User: The target is a luciferase family protein from Halobacteria.

Target sequence: MSIAQSIEQEIVSRASEWPGVVVAEKRTGATEFRLGEEDFGHIDDDGSLDLPLSTPMRVALVDAGRTEPHPVYRRTGWTTFRIDGEDDVDEAERLLRLAYVFYAFKTARRTGDSSLIVDLDVDEELAFCGAEDAVREAMLAVVD

Starting minibinder: SMKEVMDTLKAIGVRMMQLYREWKRRGGTDKILANQFSTLKNIFDAIIDKYKVTDDQLDELGQPFKKV

Structures and binding changes here are computed predictions, not lab measurements.

Is the binder worse after Lys41 to Gln, Ile48 to Leu and Gly62 to Val?

Advisor: No, it is predicted to bind far better. Val62 adds a side chain against target Pro52, Gly77 and Trp78. Gln41, unlike the unengaged lysine, hydrogen-bonds to target Arg74 and the Pro71 and Val72 backbone. Both plausibly help, while Leu48 still meets target Arg75. This variant becomes the template, the best design so far and the base for new swaps.

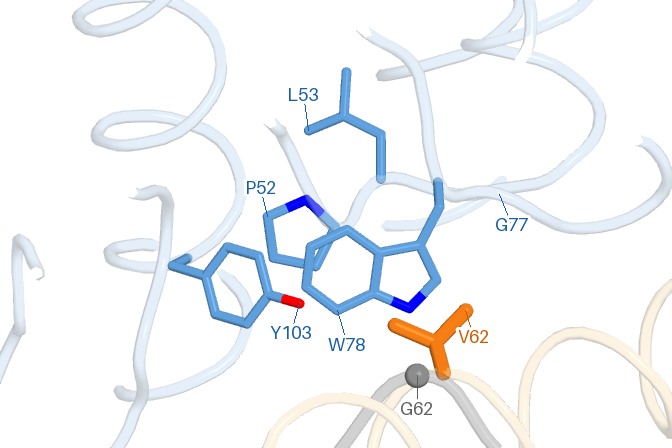
Gly62 to Val near target Pro52 and Trp78, with old in gray, new in orange and target in blue. Dashes in these pictures mark polar contacts in a single prediction; only those that persist from model to model count as bonds in the text.

User: How does Leu58 to Tyr, with Gln63 to Glu and Pro64 to Ala, compare with the template?

Advisor: Predicted affinity falls short, so the template stays. Gln63 hydrogen-bonds to target Glu38; glutamate puts a like charge there, which may outweigh its new salt bridge to target Lys106.

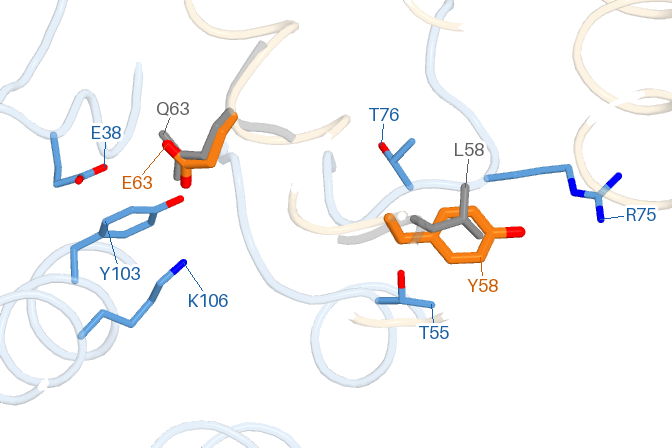
Gln63 to Glu and Leu58 to Tyr near target Glu38, Arg75 and Lys106.

User: Do Val53 to Leu, Leu58 to Tyr and Pro64 to Ala keep, gain or lose binding?

Advisor: They are expected to gain, and all three join the template. Tyr58 rests on target Thr76, which leucine only grazes, and binder Asp59 pairs with target Lys106. Binder positions 53 and 64 make no lasting contact, and no swap can be credited alone.

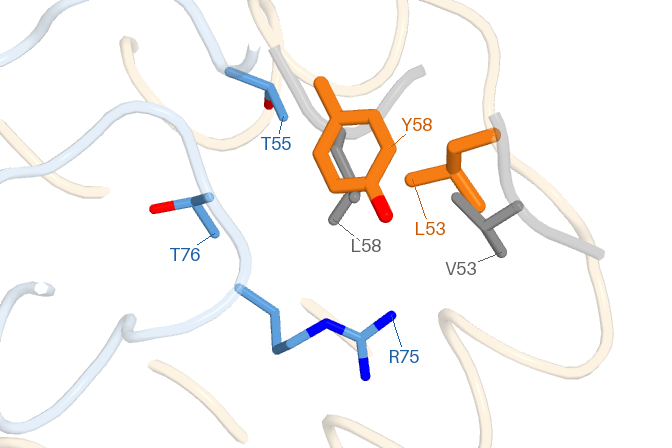
Leu58 to Tyr and Val53 to Leu, with target Thr55, Arg75 and Thr76.

User: Do Val14 to Ile, Asp45 to Ser and Leu48 to Ile cost anything?

Advisor: No, predicted binding holds, though the template stays. Ser45 trades a salt bridge with target Arg74 for a hydrogen bond to neighboring Arg75, perhaps compensating.

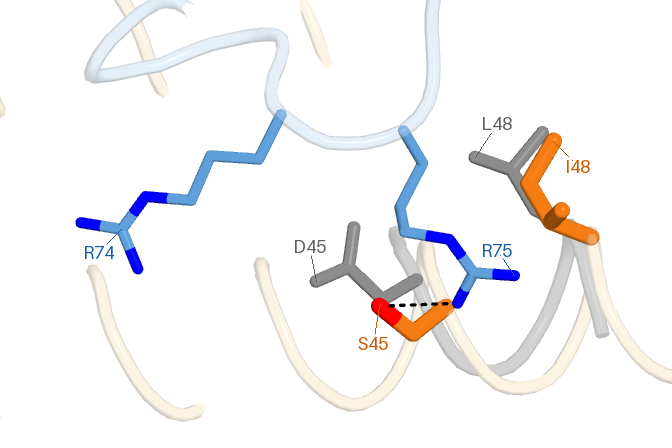
Asp45 to Ser and Leu48 to Ile near target Arg74 and Arg75.

User: Is binding worse after Tyr20 to Phe, Lys24 to Met and Gln41 to Met?

Advisor: Yes, far worse in the prediction. Gln41's hydrogen bonds and Lys24's salt bridge to target Asp46 vanish, and the binder docks differently. Those polar contacts may help set its orientation.

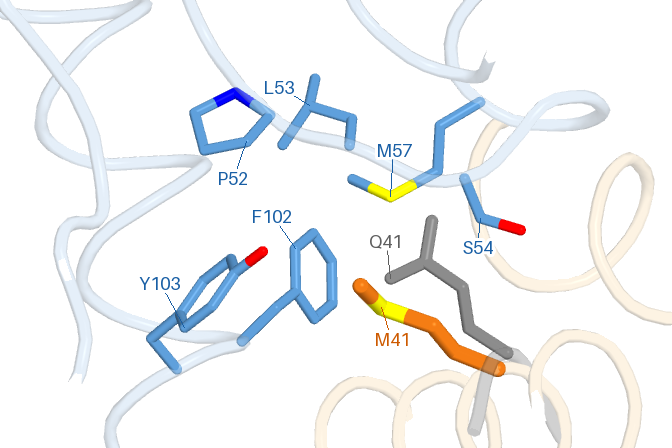
Gln41 to Met near target Leu53, Ser54 and Tyr103, with the old binder overlaid on the new pose.

User: How do Gly13 to Asp, Arg21 to Lys and Val68 to Thr compare?

Advisor: Modelled binding falls far below the template's. Gly13 bonds to target Tyr73 through its backbone; aspartate also bonds there but may crowd a close fit. Binder Val62 loses its hold on target Trp78.

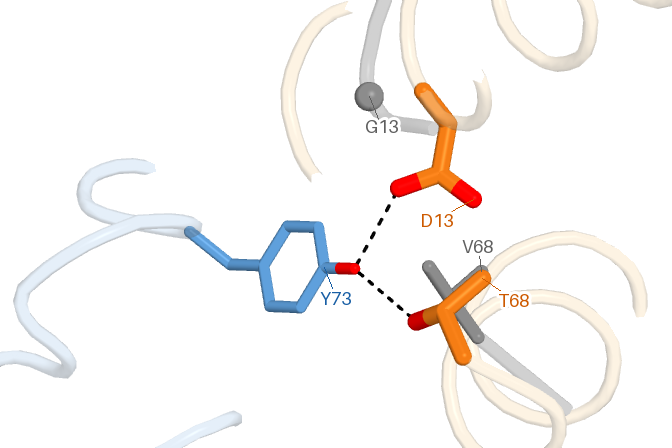
Gly13 to Asp and Val68 to Thr near target Tyr73.

User: Do Leu53 to Val, Val62 to Gly and Val68 to Phe keep, gain or lose binding?

Advisor: A large loss is expected. Gly62 keeps the backbone bond to target Trp78 but has no side chain to cover that ring or nearby Pro52, a likely cause.

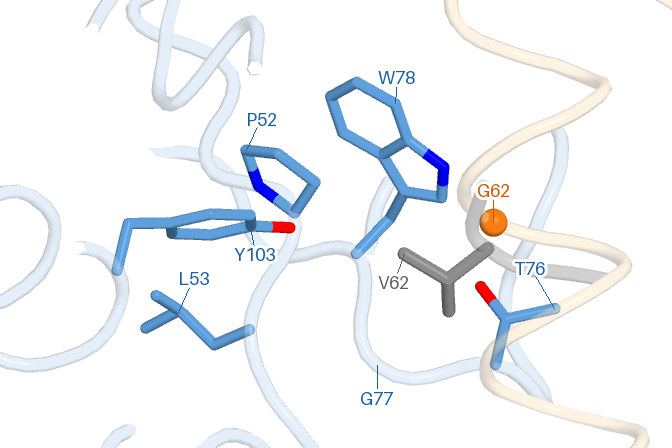
Val62 to Gly near target Pro52, Gly77 and Trp78.

User: Is there a cost to Gln41 to Glu, Leu48 to Trp and Phe65 to Ile?

Advisor: Yes, a large predicted one. Glutamate lacks the amide that lets glutamine donate hydrogen bonds to the target backbone, which may explain it. Trp48 and Ile65 retain their target partners.

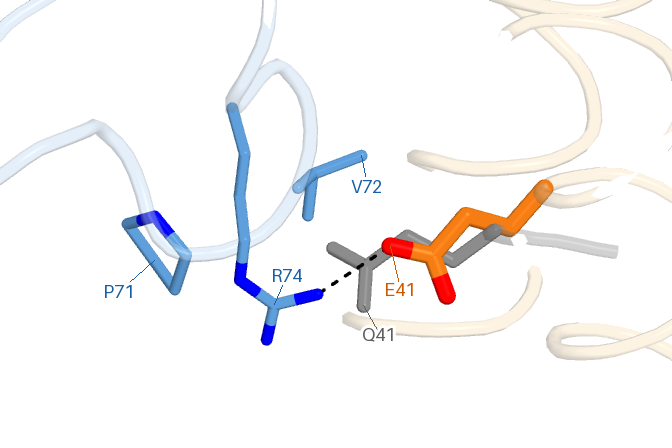
Gln41 to Glu near target Pro71, Val72 and Arg74.

User: Is the binder worse after Ile32 to Val, Tyr58 to Leu and Val68 to Gln?

Advisor: No, computed binding is about the same, and the template stands. Binder positions 32 and 68 hardly engage either way, and Tyr58's contact with target Thr76 appears dispensable.

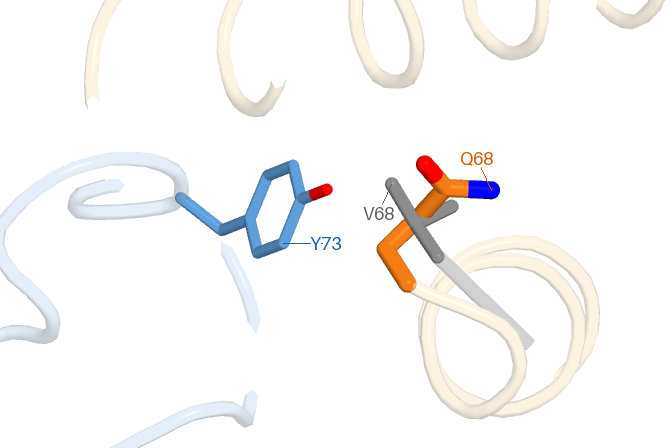
Val68 to Gln near target Tyr73.

User: How does the variant with Val14 to Phe, Phe37 to Leu and Lys66 to Tyr compare?

Advisor: It trails the template in predicted affinity. Tyr66 still lies against target Trp78 but loses lysine's links to target Glu38 and Tyr103. Leu37 no longer reaches target Val72. Either loss could matter.

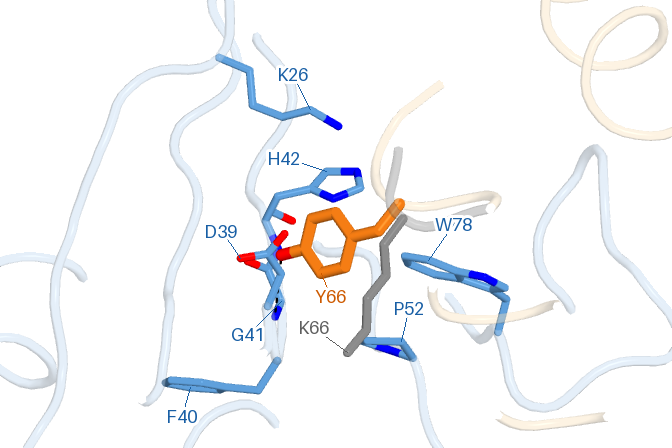
Lys66 to Tyr near target Asp39, Gly41 and Trp78.

User: Do Met16 to Leu, Phe65 to Leu and Lys67 to Asn keep, gain or lose binding?

Advisor: They are expected to lose binding. Leu16 touches target Val72 but, unlike methionine, misses Tyr73. Leu65 still meets that tyrosine, though perhaps less fully than an aromatic ring does.

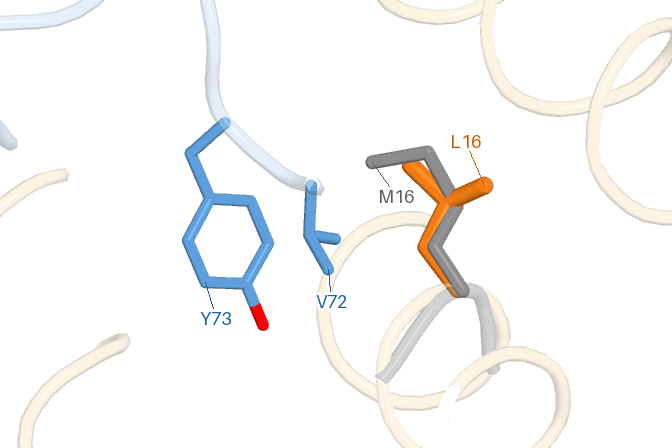
Met16 to Leu near target Val72 and Tyr73.

User: Do Leu48 to Trp, Lys66 to Leu and Val68 to Tyr cost anything?

Advisor: Yes, modelled binding drops. Leu66 cannot form lysine's salt bridge to target Glu38, and Trp48's new hydrogen bond to the target Arg75 backbone apparently does not compensate.

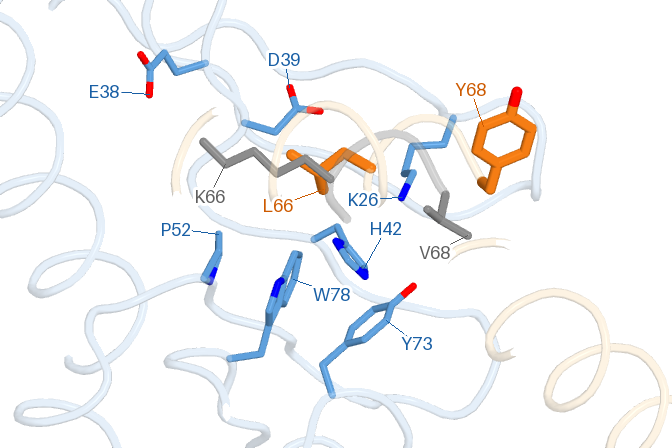
Lys66 to Leu and Val68 to Tyr near target Glu38, Tyr73 and Trp78.

User: Is binding worse after Arg21 to Tyr, Asn42 to Leu and Asp49 to Ser?

Advisor: No, it is predicted to be similar, leaving the template unchanged. Asn42's bond to target Arg74 and Asp49's bridge to target Arg75 go, while Tyr21 settles against target Thr28. The losses may be minor or offset.

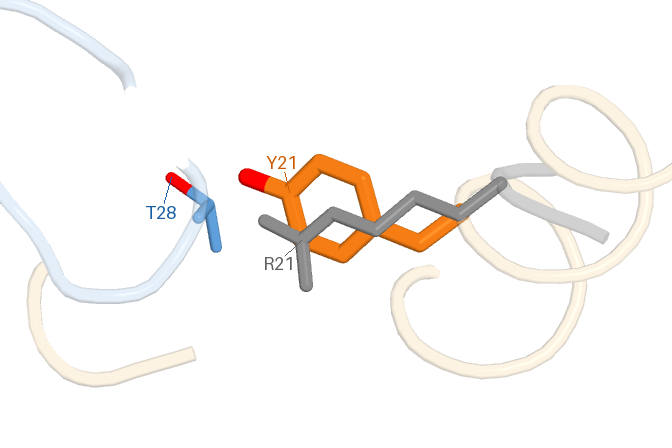
Arg21 to Tyr near target Thr28.

User: How do Tyr20 to Met, Arg21 to Glu and Gln41 to Glu compare?

Advisor: They fall short in computed affinity. Glu41 again drops glutamine's hydrogen bonds, and Met20 loses tyrosine's contact with target Pro71, probably loosening the grip on that loop.

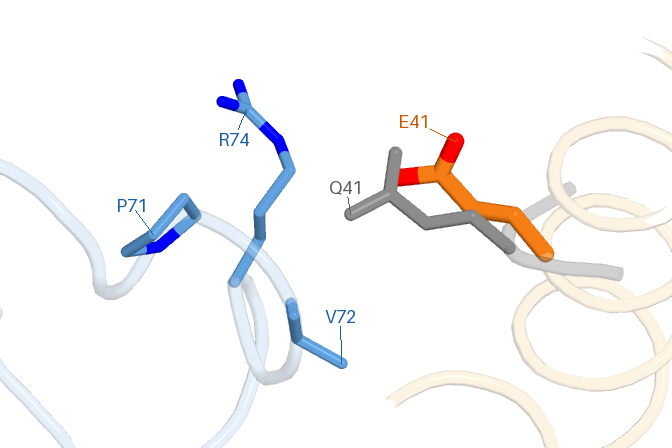
Gln41 to Glu beside target Pro71, Val72 and Arg74.

User: Do Tyr20 to Phe, Phe44 to Tyr and Val68 to Leu keep, gain or lose binding?

Advisor: A large loss is predicted. The swapped residues' contacts don't explain it, since Phe20 still sits on target Pro71 and Val72. Elsewhere, binder Gly13 and Met16 lose their contacts with target Tyr73.

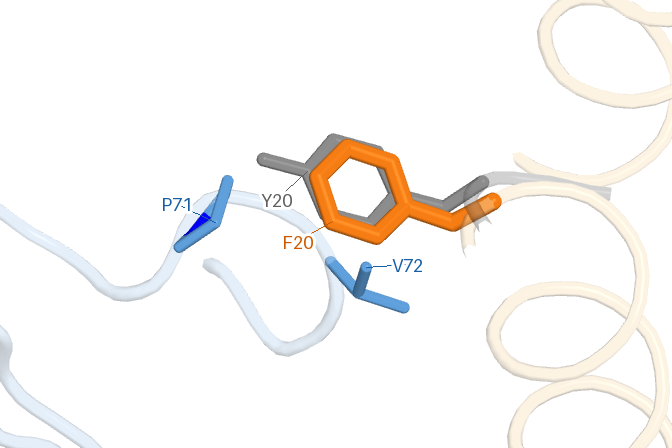
Tyr20 to Phe near target Pro71 and Val72.

User: Is there a cost to Leu48 to Met, Val62 to Ala and Lys67 to Ala?

Advisor: Yes, predicted binding weakens. Met48 keeps its contact with target Arg75, but Ala62, like glycine, seems too small to fill the space by target Pro52 and Trp78.

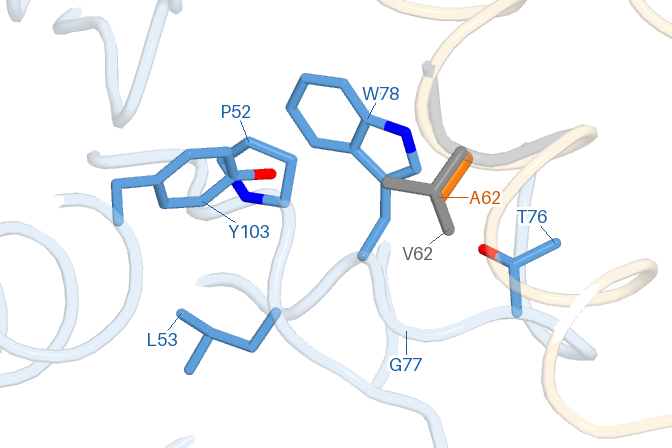
Val62 to Ala near target Pro52, Gly77 and Trp78.

User: Is the binder worse after Gln41 to Arg, Phe65 to Leu and Lys66 to Met?

Advisor: Yes, modelled binding is far worse. Arg41 brings positive charge beside target Arg74, and neutral Met66 gives up the bridge to target Glu38. Both plausibly spoil the charge match.

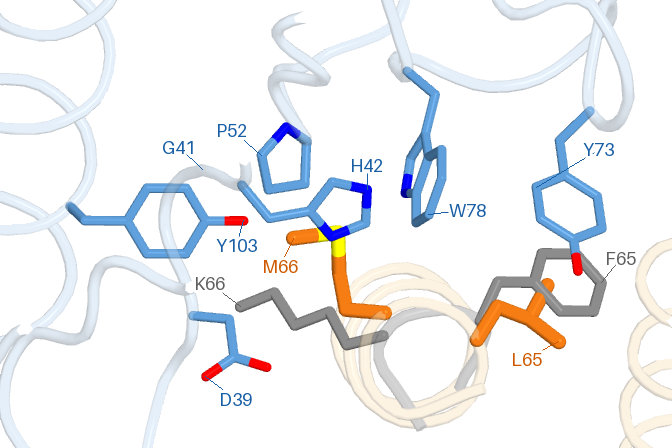
Lys66 to Met and Phe65 to Leu near target Asp39, Tyr73 and Trp78.

User: How do Phe37 to Trp, Tyr58 to Trp and Lys66 to His compare?

Advisor: Predicted affinity falls far short. The tryptophans touch more of the target, but shorter His66 misses target Glu38 and Tyr103, and binder Gln41 loses hydrogen bonds. Bulk seems a poor substitute for these polar links.

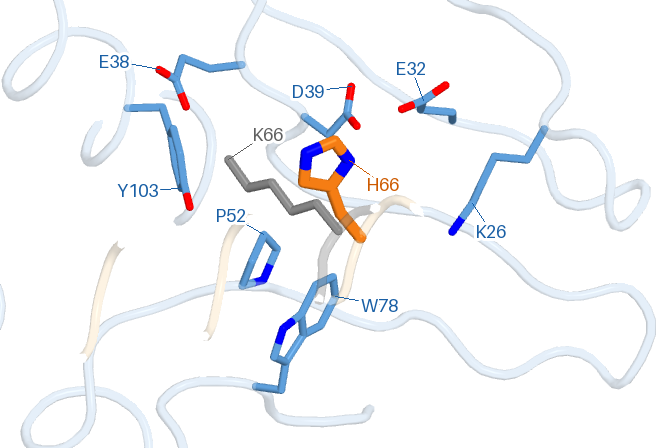
Lys66 to His near target Glu38, Trp78 and Tyr103.

User: Do Tyr20 to Leu, Lys66 to Glu and Lys67 to His keep, gain or lose binding?

Advisor: A large loss is expected. The binder cannot be placed reliably, so its contacts are unknown. Repulsion between Glu66 and target Glu38 and Asp39 is one possibility.

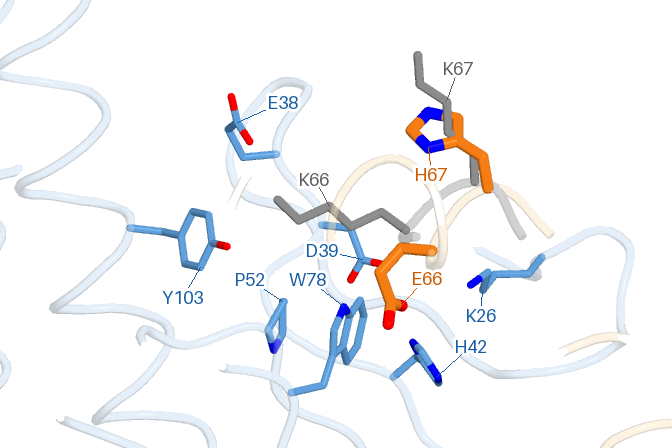
Lys66 to Glu and Lys67 to His, overlaid on the template's pose near target Glu38 and Asp39.

User: Which design is best overall?

Advisor: The best is the current template: SMKEVMDTLKAIGVRMMQLYREWKRRGGTDKILANQFSTLQNIFDAILDKYKLTDDQYDELVQAFKKV

It carries Lys41 to Gln, Ile48 to Leu, Val53 to Leu, Leu58 to Tyr, Gly62 to Val and Pro64 to Ala. It is predicted to bind far better than the start, with a confidently modelled interface.

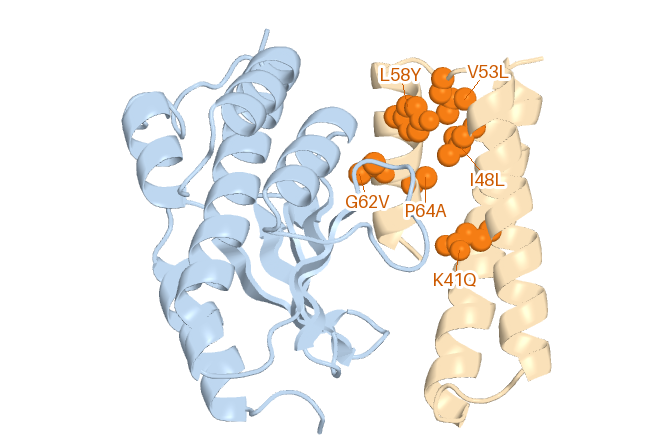
The final complex, with target pale blue, binder pale orange and changed side chains as orange spheres.

User: What does this target want from a binder?

Advisor: The swaps come in groups, so individual roles are inferred. On the binder's third helix, the predictions favor valine at 62, a hydrophobic side chain large enough to meet target Pro52 and Trp78. They also favor lysine at 66, whose long chain lies along target Trp78 while its charge reaches target Glu38.

Around the target loop from Pro71 to Arg75, they favor a neutral hydrogen-bond donor, glutamine, at binder position 41. Binder Met16, Tyr20, Phe37 and Phe65 supply nonpolar and aromatic cover, with Gly13 allowing a close approach. Binder positions 42, 45, 49 and 58 look more tolerant.

The predictions disfavor shrinking binder residue 62, replacing Lys66, putting charge or methionine at 41, and placing acids near target Glu38.